Client: What surface does this minibinder cover on its target, a DUF1826 domain-containing protein from Alphaproteobacteria?

The target sequence is MRDHGMTLASGVARGDRPAILHHVTAPGQAAAIWQRPRDPGFADWIDGLAPESLPQTRCYCTAARAREMAQAACAAAGLSAGPERDMLCGDIGALSALFAQVMRRSALHLRLDVVRDAACRKFHLDHVPARLLCSYRGSGTEYGLGRGRGDPLSVRRMATGDAGIFRGALWPGDEMSALVHRSPPIVGPGETRLLLVLDVLEAGQGGA

The starting binder is GKALLQLRYNFFKTAHEVFIVLIENADDEFANDEEQRAKFKEAAEQVKESPENIIEALEEYLKEQQ

The two are predicted to dock like this:
């Protein structure tokens, strides 16, 4: 579908292997989602933490330092070192490495957000080249094909633990993403989400 | 105990898959240097056999991509 000489990208590539994330660069794709069942031991641990013990951070870092940033956030939240903490921080490192490779950029903005509010957000297209999203706890990101300024008719949701790369408004080239996303509304009282957000920086943001 | 060992094993297996993807999709200069590719593929297999080091191998790879 063309829009004023631009081609719209509307595809969503899904798979159970990390290589699927590279598919976000294929013509016509707006997102790629790596579908990952949660490790039961990790799920018990992260779902069982008091919300005030969940790690949170917002920082600029290279992909090579993302695990270290996550470790610092865990320590600041009072979490003891251990295999579940190692798994969380290692996964953030692995996702950061994959995202940096897909985007050919080492500099990232990393957010680990603890979300407890019930506010329903509008569907949107991020004003970045691309964004990686993963909910380690709680409901996953909702997405669908936009209809100009209206909400999508069909809404899909990432499973907890899935990792997705979504093209943003600043994606290079002549394709514009037709895929919009949002944080889901809270599905139950007391739900707490732990959301990883990775953004690549524009050339001027990394000191270029 | 044994549950903790299984958790670490599952994590390392996933991290090994990620490392192989990173090597296979490396920049053209790295991808075309057969000796260097072989060294990193062998390192990936050694890390699989010694899973406690896979995170460090991943980070060293990322530093070389800067």
């Amino acid at each position: 579908m063309r829009d004023h000489g631009m081609t719209l990208a509307s595809g969503v590539a899904r798979g159970d292997r990390p290589a699927i994330l590279h598919h976000v660069t294929a013509p016509g794709q707006a997102a790629a989602i790596w579908q990952r069942p949660r490790d039961p031991g990790f799920a018990d641990w992260i779902d069982g933490l008091a919300p005030e013990s969940l790690p949170q951070t917002r920082c600029y870092c290279t992909a090579a330092r993302a695990r270290e940033m996550a470790q610092a956030a865990c320590a600041a939240a009072g979490l003891s070192a251990g295999p579940e903490r190692d798994m969380l921080c290692g996964d953030i490192g692995a996702l950061s490495a994959l995202f940096a490779q897909v985007m050919r950029r080492s500099a990232l903005h990393l957010r680990l957000d603890v979300v407890r509010d019930a506010a329903c957000r509008k569907f949107h297209l991020d004003h970045v080249p691309a964004r990686l999203l993963c909910s380690y706890r709680g409901s996953g990101t909702e997405y669908g094909l936009g209809r100009g300024r209206g909400d999508p008719l069909s809404v899909r949701r990432m499973a907890t633990g899935d990792a997705g790369i979504f093209r943003g408004a600043l994606w290079p080239g002549d394709e514009m993403s037709a895929l919009v996303h949002r944080s889901p509304p809270i599905v139950g009282p007391g739900e707490t989400r732990l959301l990883l957000v990775l953004d690549v920086l524009e050339a001027g943001q990394g000191g270029a | 105990g044994k549950a903790l060992l299984q958790l670490r094993y599952n994590f390392f297996k996933t991290a090994h898959e990620v490392f192989i993807v990173l090597i296979e999709n490396a920049d053209d200069e790295f991808a075309n240097d057969e000796e260097q590719r072989a060294k990193f593929k062998e390192a990936a297999e050694q890390v699989k056999e010694s899973p406690e080091n896979i995170i460090e191998a991943l980070e060293e790879y990322l530093k070389e991509q800067q």

Consultant: It covers a largely nonpolar patch with charged edges. The binder's first helix runs across the target's Pro83, Met87, Trp34, Pro18, Ala94 and Leu98, while its third helix reaches Ala63, Ala64 and Arg67. All structures and effects here come from computation, not experiment. Each step mutates the template, meaning the best design so far.

Client: What does R8V do in the first helix?

Consultant: It is predicted to be harmless, scoring level with the template, which stays. Neither arginine nor valine holds a steady target contact here. Elsewhere, binder Leu7 gains the target's Gly41 and the contacts with target Arg67 disappear, with no net effect.

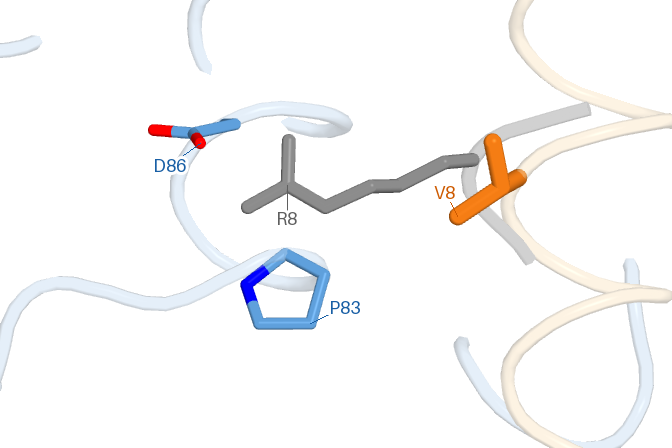
R8V is shown near Pro83 and Asp86, with the old side chain gray, the new one orange and target residues blue. Only one of the repeated predictions is pictured each time, with dashes for its possible hydrogen bonds; the text goes by what most predictions agree on, which may be fewer bonds.

Client: And L22R, further along that helix?

Consultant: It is expected to reduce affinity sharply, and the variant cannot be placed reliably. Binder Leu22 rests against the target's Ala97, Leu98 and Gln101, with a backbone hydrogen bond to Gln101. A long, charged arginine probably suits that mostly nonpolar spot poorly.

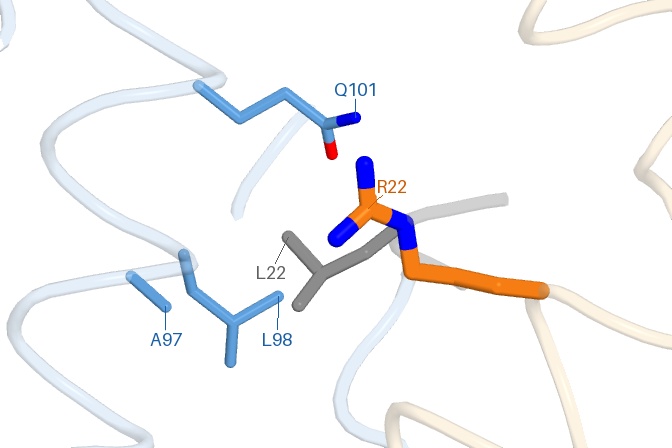
L22R is laid onto the template's pose beside target Ala97, Leu98 and Gln101.

Client: How about N25Q with E59Q?

Consultant: The pair scores below the template, with an uncertain pose. Binder Asn25 touches the target's His22 and bonds through its backbone to Gln101, while binder Glu59 forms a salt bridge with target Arg67. One mutation lengthens a side chain and the other removes a charge, and their effects cannot be separated.

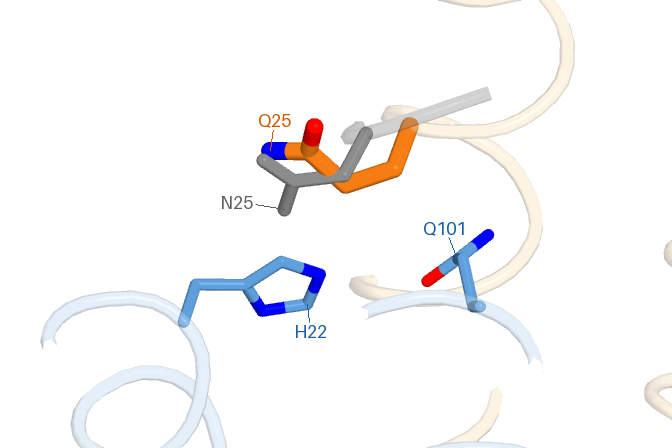
N25Q is shown with target His22 and Gln101.

Client: What happens with E17M and L22F?

Consultant: This is expected to be a weaker binder, again without a dependable pose. Binder Glu17 pairs with the target's Arg17 and touches Pro18, and methionine cannot keep that salt bridge. Phenylalanine keeps position 22 nonpolar but may be too bulky. Either could be responsible.

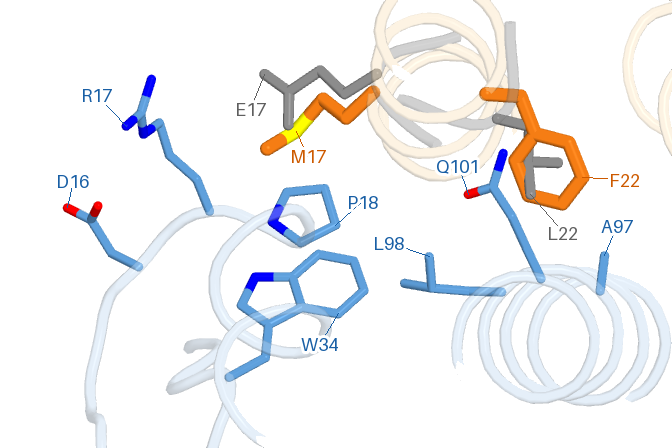
L22F and E17M are shown with target Arg17, Pro18, Ala97, Leu98 and Gln101.

Client: And L7W with E59T?

Consultant: Together they are predicted to be harmless but no help, so the template stays. Binder Trp7 keeps the leucine's contacts with the target's Asp39, Pro83, Glu84 and Met87, and adds Gly41 and Phe42. Binder Thr59 loses the Arg67 salt bridge, and other third-helix contacts go too. Gains and losses may cancel, or neither may matter much.

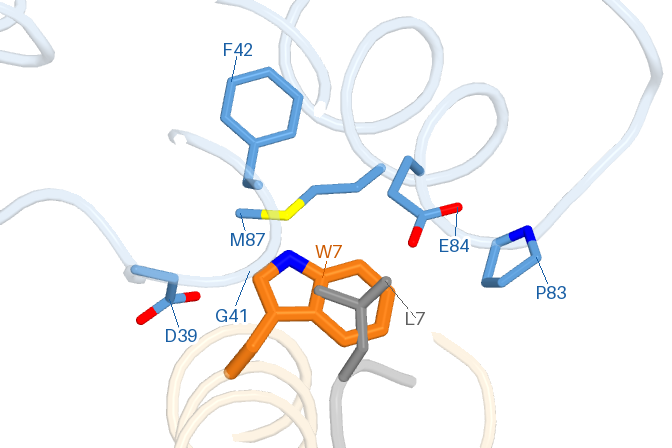
L7W is shown among target Asp39, Gly41, Phe42, Pro83, Glu84 and Met87.

Client: What about V18I with E59K?

Consultant: They are predicted to impair binding, and no reliable pose emerges. Binder Val18 nestles among the target's Pro18, Trp34, Ala94 and Leu98, where isoleucine adds bulk. Binder Lys59 puts a positive charge where glutamate paired with target Arg67. This step cannot tell crowding from repulsion.

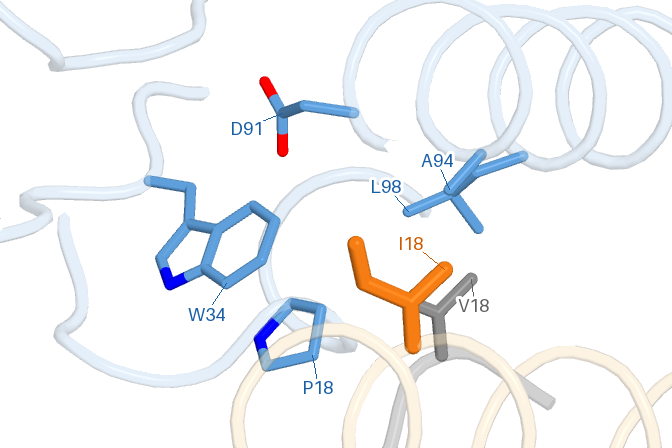
V18I is shown with target Pro18, Trp34, Ala94 and Leu98.

Client: What does K39A do in the third helix?

Consultant: It is predicted to be helpful and becomes the template. Neither side chain has a steady target contact, but the binder shifts. Its Leu7 gains the target's Phe42 and its Phe11 gains Asp86, while the Arg67 contacts and binder Tyr61's hydrogen bond to target Gln101 vanish. Removing a long, charged side chain may let the binder settle differently.

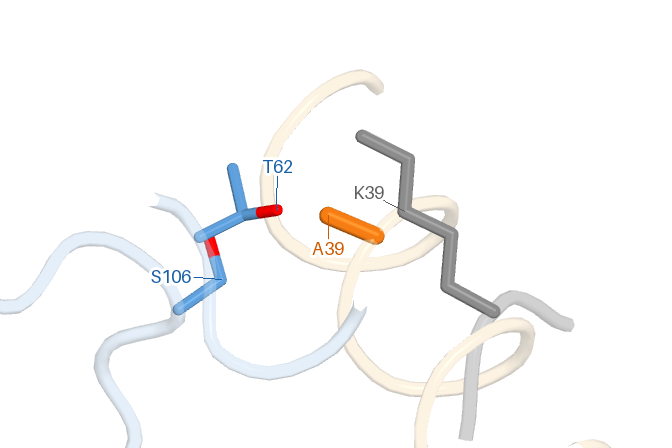
K39A is shown near target Thr62 and Ser106, with the old binder laid onto the new pose.

Client: And Q36H with E59K?

Consultant: That combination is expected to reduce affinity. Binder His36 grazes the target's Ala100 and Ser106, where glutamine had no steady contact, and position 59 is now out of contact with either side chain. Binder Glu35 gains a hydrogen bond to target Ser106, while binder Phe11 loses Asp86. These small changes do not clearly explain the drop.

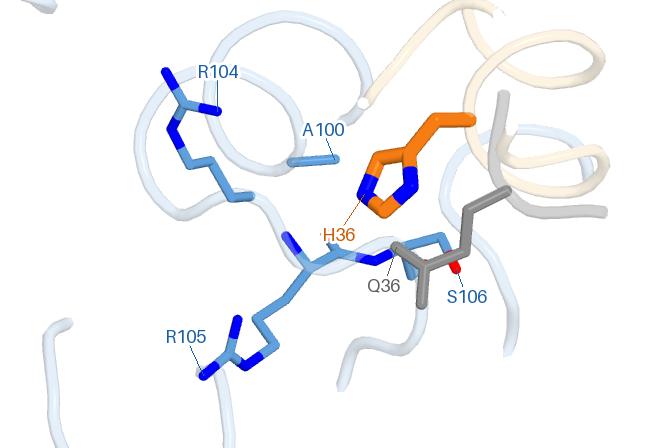
Q36H is shown near target Ala100, Arg104 and Ser106, with the old binder laid onto the new pose.

Client: How do E29W and A43Y fare?

Consultant: They score far below the template, leaving the pose in doubt. Binder Glu29, in the second helix, makes a backbone hydrogen bond to the target's Arg104, and binder Ala43 has no steady contact. Either large ring could disturb the docking or the binder's own fold.

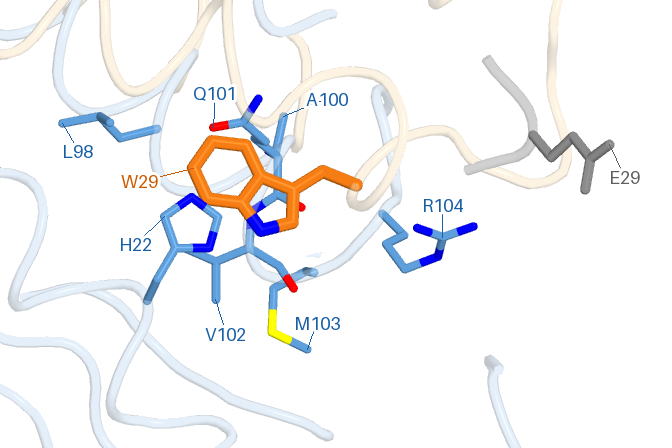
E29W is laid onto the template's pose near target Gln101, Met103 and Arg104.

Client: What about V18I alone?

Consultant: It is predicted to be very harmful, with no trustworthy pose. Here the mutation is isolated, and it adds just one carbon. I infer that the space among the target's Pro18, Trp34, Ala94 and Leu98 suits valine closely.

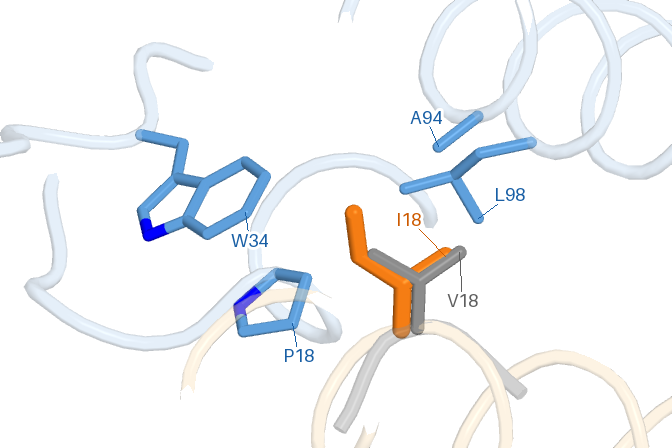
V18I is shown amid target Pro18, Trp34, Ala94 and Leu98.

Client: And F30Y with A39I?

Consultant: This is expected to be a much stronger binder, and it is the new template. Binder Tyr30 only brushes the target's Arg104, which phenylalanine leaned against, and binder Ile39 just reaches Ser106, where alanine had no steady contact. Meanwhile binder Glu29 forms a salt bridge with Arg104, and binder Phe40 meets Ala100 and Arg104. The benefit may lie in those neighbors, and neither mutation can be credited alone.

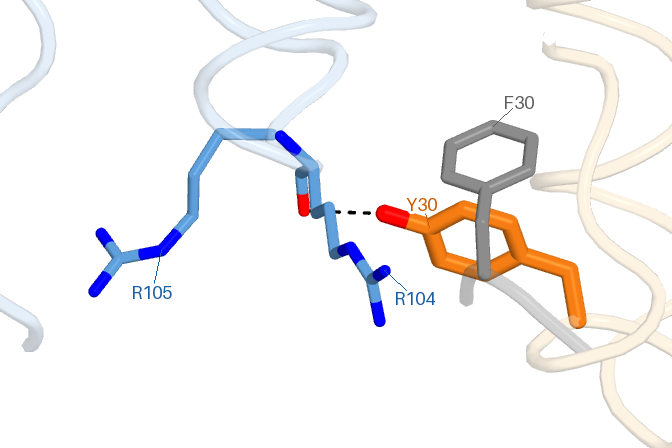
F30Y is shown near target Arg104 and Arg105, with the old binder laid onto the new pose.

Client: What does F11D do in the first helix?

Consultant: It is predicted to impair binding severely, and the variant has no convincing placement. Binder Phe11 covers the target's Asp86, Met87 and Gly90. Aspartate probably both gives up that nonpolar cover and brings a repelling charge close to Asp86.

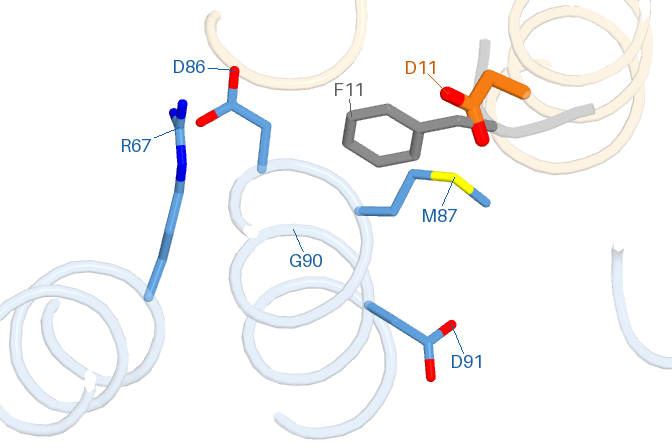
F11D is shown with target Asp86, Met87 and Gly90.

Client: How about E35D with I54F?

Consultant: They are expected to enhance affinity, and both enter the template. The shorter Asp35 touches and hydrogen-bonds to the target's Ser106, whereas the template's glutamate had no steady contact. Binder position 54 stays off the interface. Binder Ile39 now lies against target Ala63, Ala64 and Ala97, though its Leu7 and Phe40 lose some contacts. Phe54 might act through the fold, so the credit remains undivided.

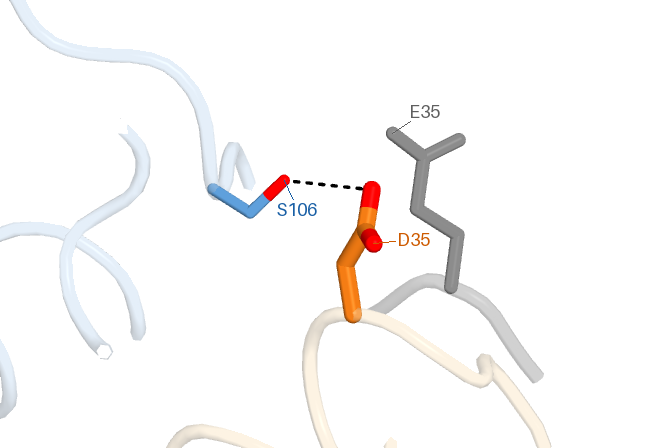
E35D is shown beside target Ser106, with the old binder laid onto the new pose.

Client: And N10V with I39A?

Consultant: The result is expected to be a far weaker binder, with an unreliable pose. Valine's side chain cannot make binder Asn10's hydrogen bond to the target's Asp39. At the binder's position 39, alanine is probably too short to cover target Ala63, Ala64 and Ala97. Both losses could contribute.

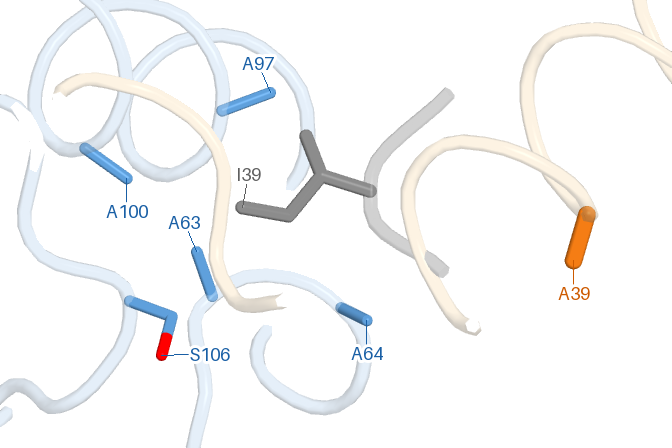
I39A is laid onto the template's pose near target Ala63, Ala64 and Ala97.

Client: What happens with Q6I?

Consultant: It scores far below the template and cannot be positioned with confidence. Binder Gln6 only skims the target's Asp39, so the contacts do not explain so large a fall. A polar side chain may simply suit this acidic edge better.

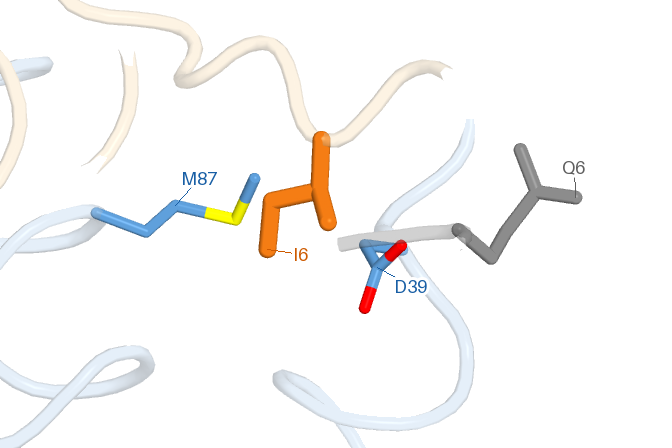
Q6I is laid onto the template's pose near target Asp39 and Met87.

Client: What about V18I with I39A?

Consultant: The pair is predicted to be very harmful. Binder Ile18 keeps valine's partners, the target's Pro18, Trp34, Ala94 and Leu98, so it can fit, though perhaps with strain. Binder Ala39 loses target Ala63, Ala64 and Ala97, and a new salt bridge from binder Glu49 to target Arg67 does not compensate. V18I was already unfavorable alone, so I39A's share is unknown.

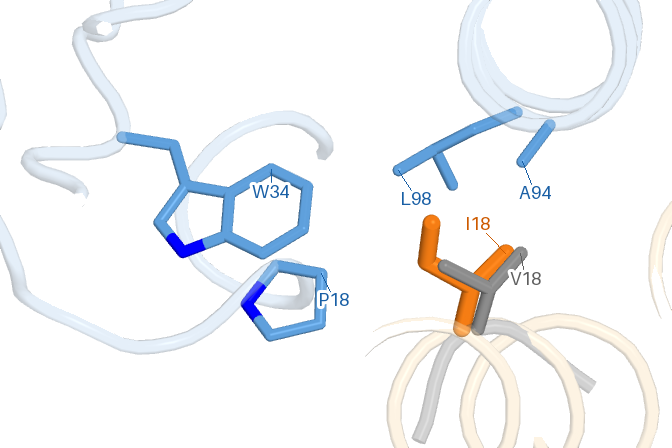
V18I is shown against target Pro18, Trp34, Ala94 and Leu98.

Client: And T14M, in the first helix?

Consultant: It is expected to reduce affinity greatly. Binder Met14 keeps threonine's contact with the target's Trp34 and adds Asp91 and Ala94. However, binder Glu29 loses its salt bridge to target Arg104, and binder Ile39 loses Ala64. The longer side chain may nudge the binder out of place, costing more than its extra contacts bring.

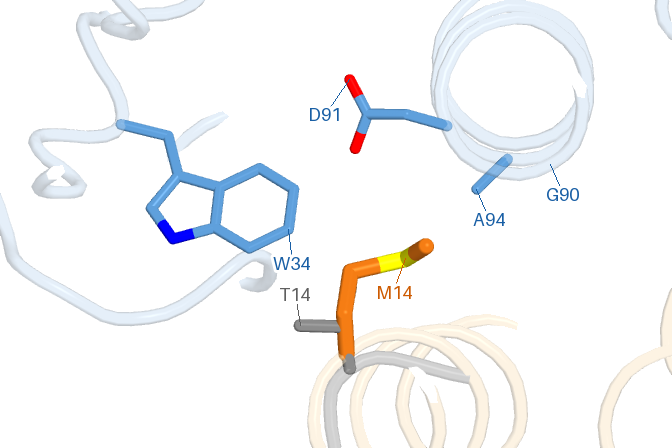
T14M is shown with target Trp34, Asp91 and Ala94.

Client: Which design is best overall?

Consultant: The template carrying F30Y, E35D, K39I (by way of alanine) and I54F. It scores far above the start, with a confidently predicted interface.

Its sequence is GKALLQLRYNFFKTAHEVFIVLIENADDEYANDEDQRAIFKEAAEQVKESPENFIEALEEYLKEQQ

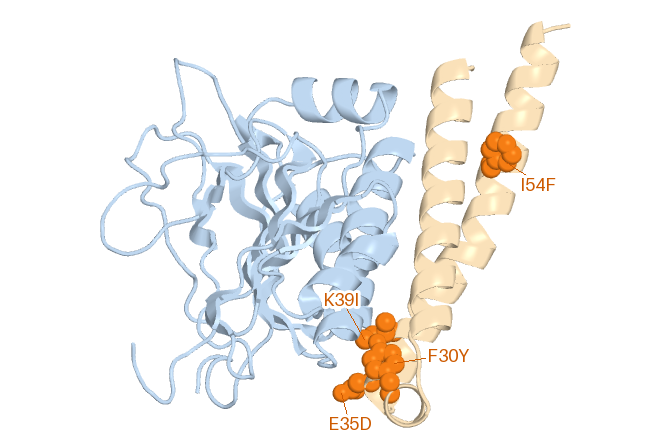
The final complex shows the target in pale blue, the binder in pale orange and side chains that differ from the start as orange spheres.

Client: So what does this target want from a binder?

Consultant: The predictions favor a closely fitted first helix. Binder Phe11 supplies a nonpolar ring over the target's Met87 and Gly90, compact Thr14 and Val18 sit by target Trp34, and Leu22 covers target Ala97 and Leu98. Binder Leu7 lies over target Pro83 and Met87, and it accepted tryptophan in one paired change. Near target Asp39, polar Gln6 and Asn10 seem worth keeping.

Beyond that helix, the best model has binder Ile39 as a nonpolar side chain against target Ala63, Ala64 and Ala97, acidic Asp27 and Glu29 paired with target Arg104, and a short Asp35 bonded to target Ser106, though none of these is tested alone. The starting salt bridge from binder Glu59 appears dispensable, and binder Glu42 pairs with target Arg67 instead.

The predictions argue against charge at binder positions 11 and 22, larger side chains at 14 and 18, and isoleucine at 6. They favor preserving the overall fit over adding contacts at any one residue.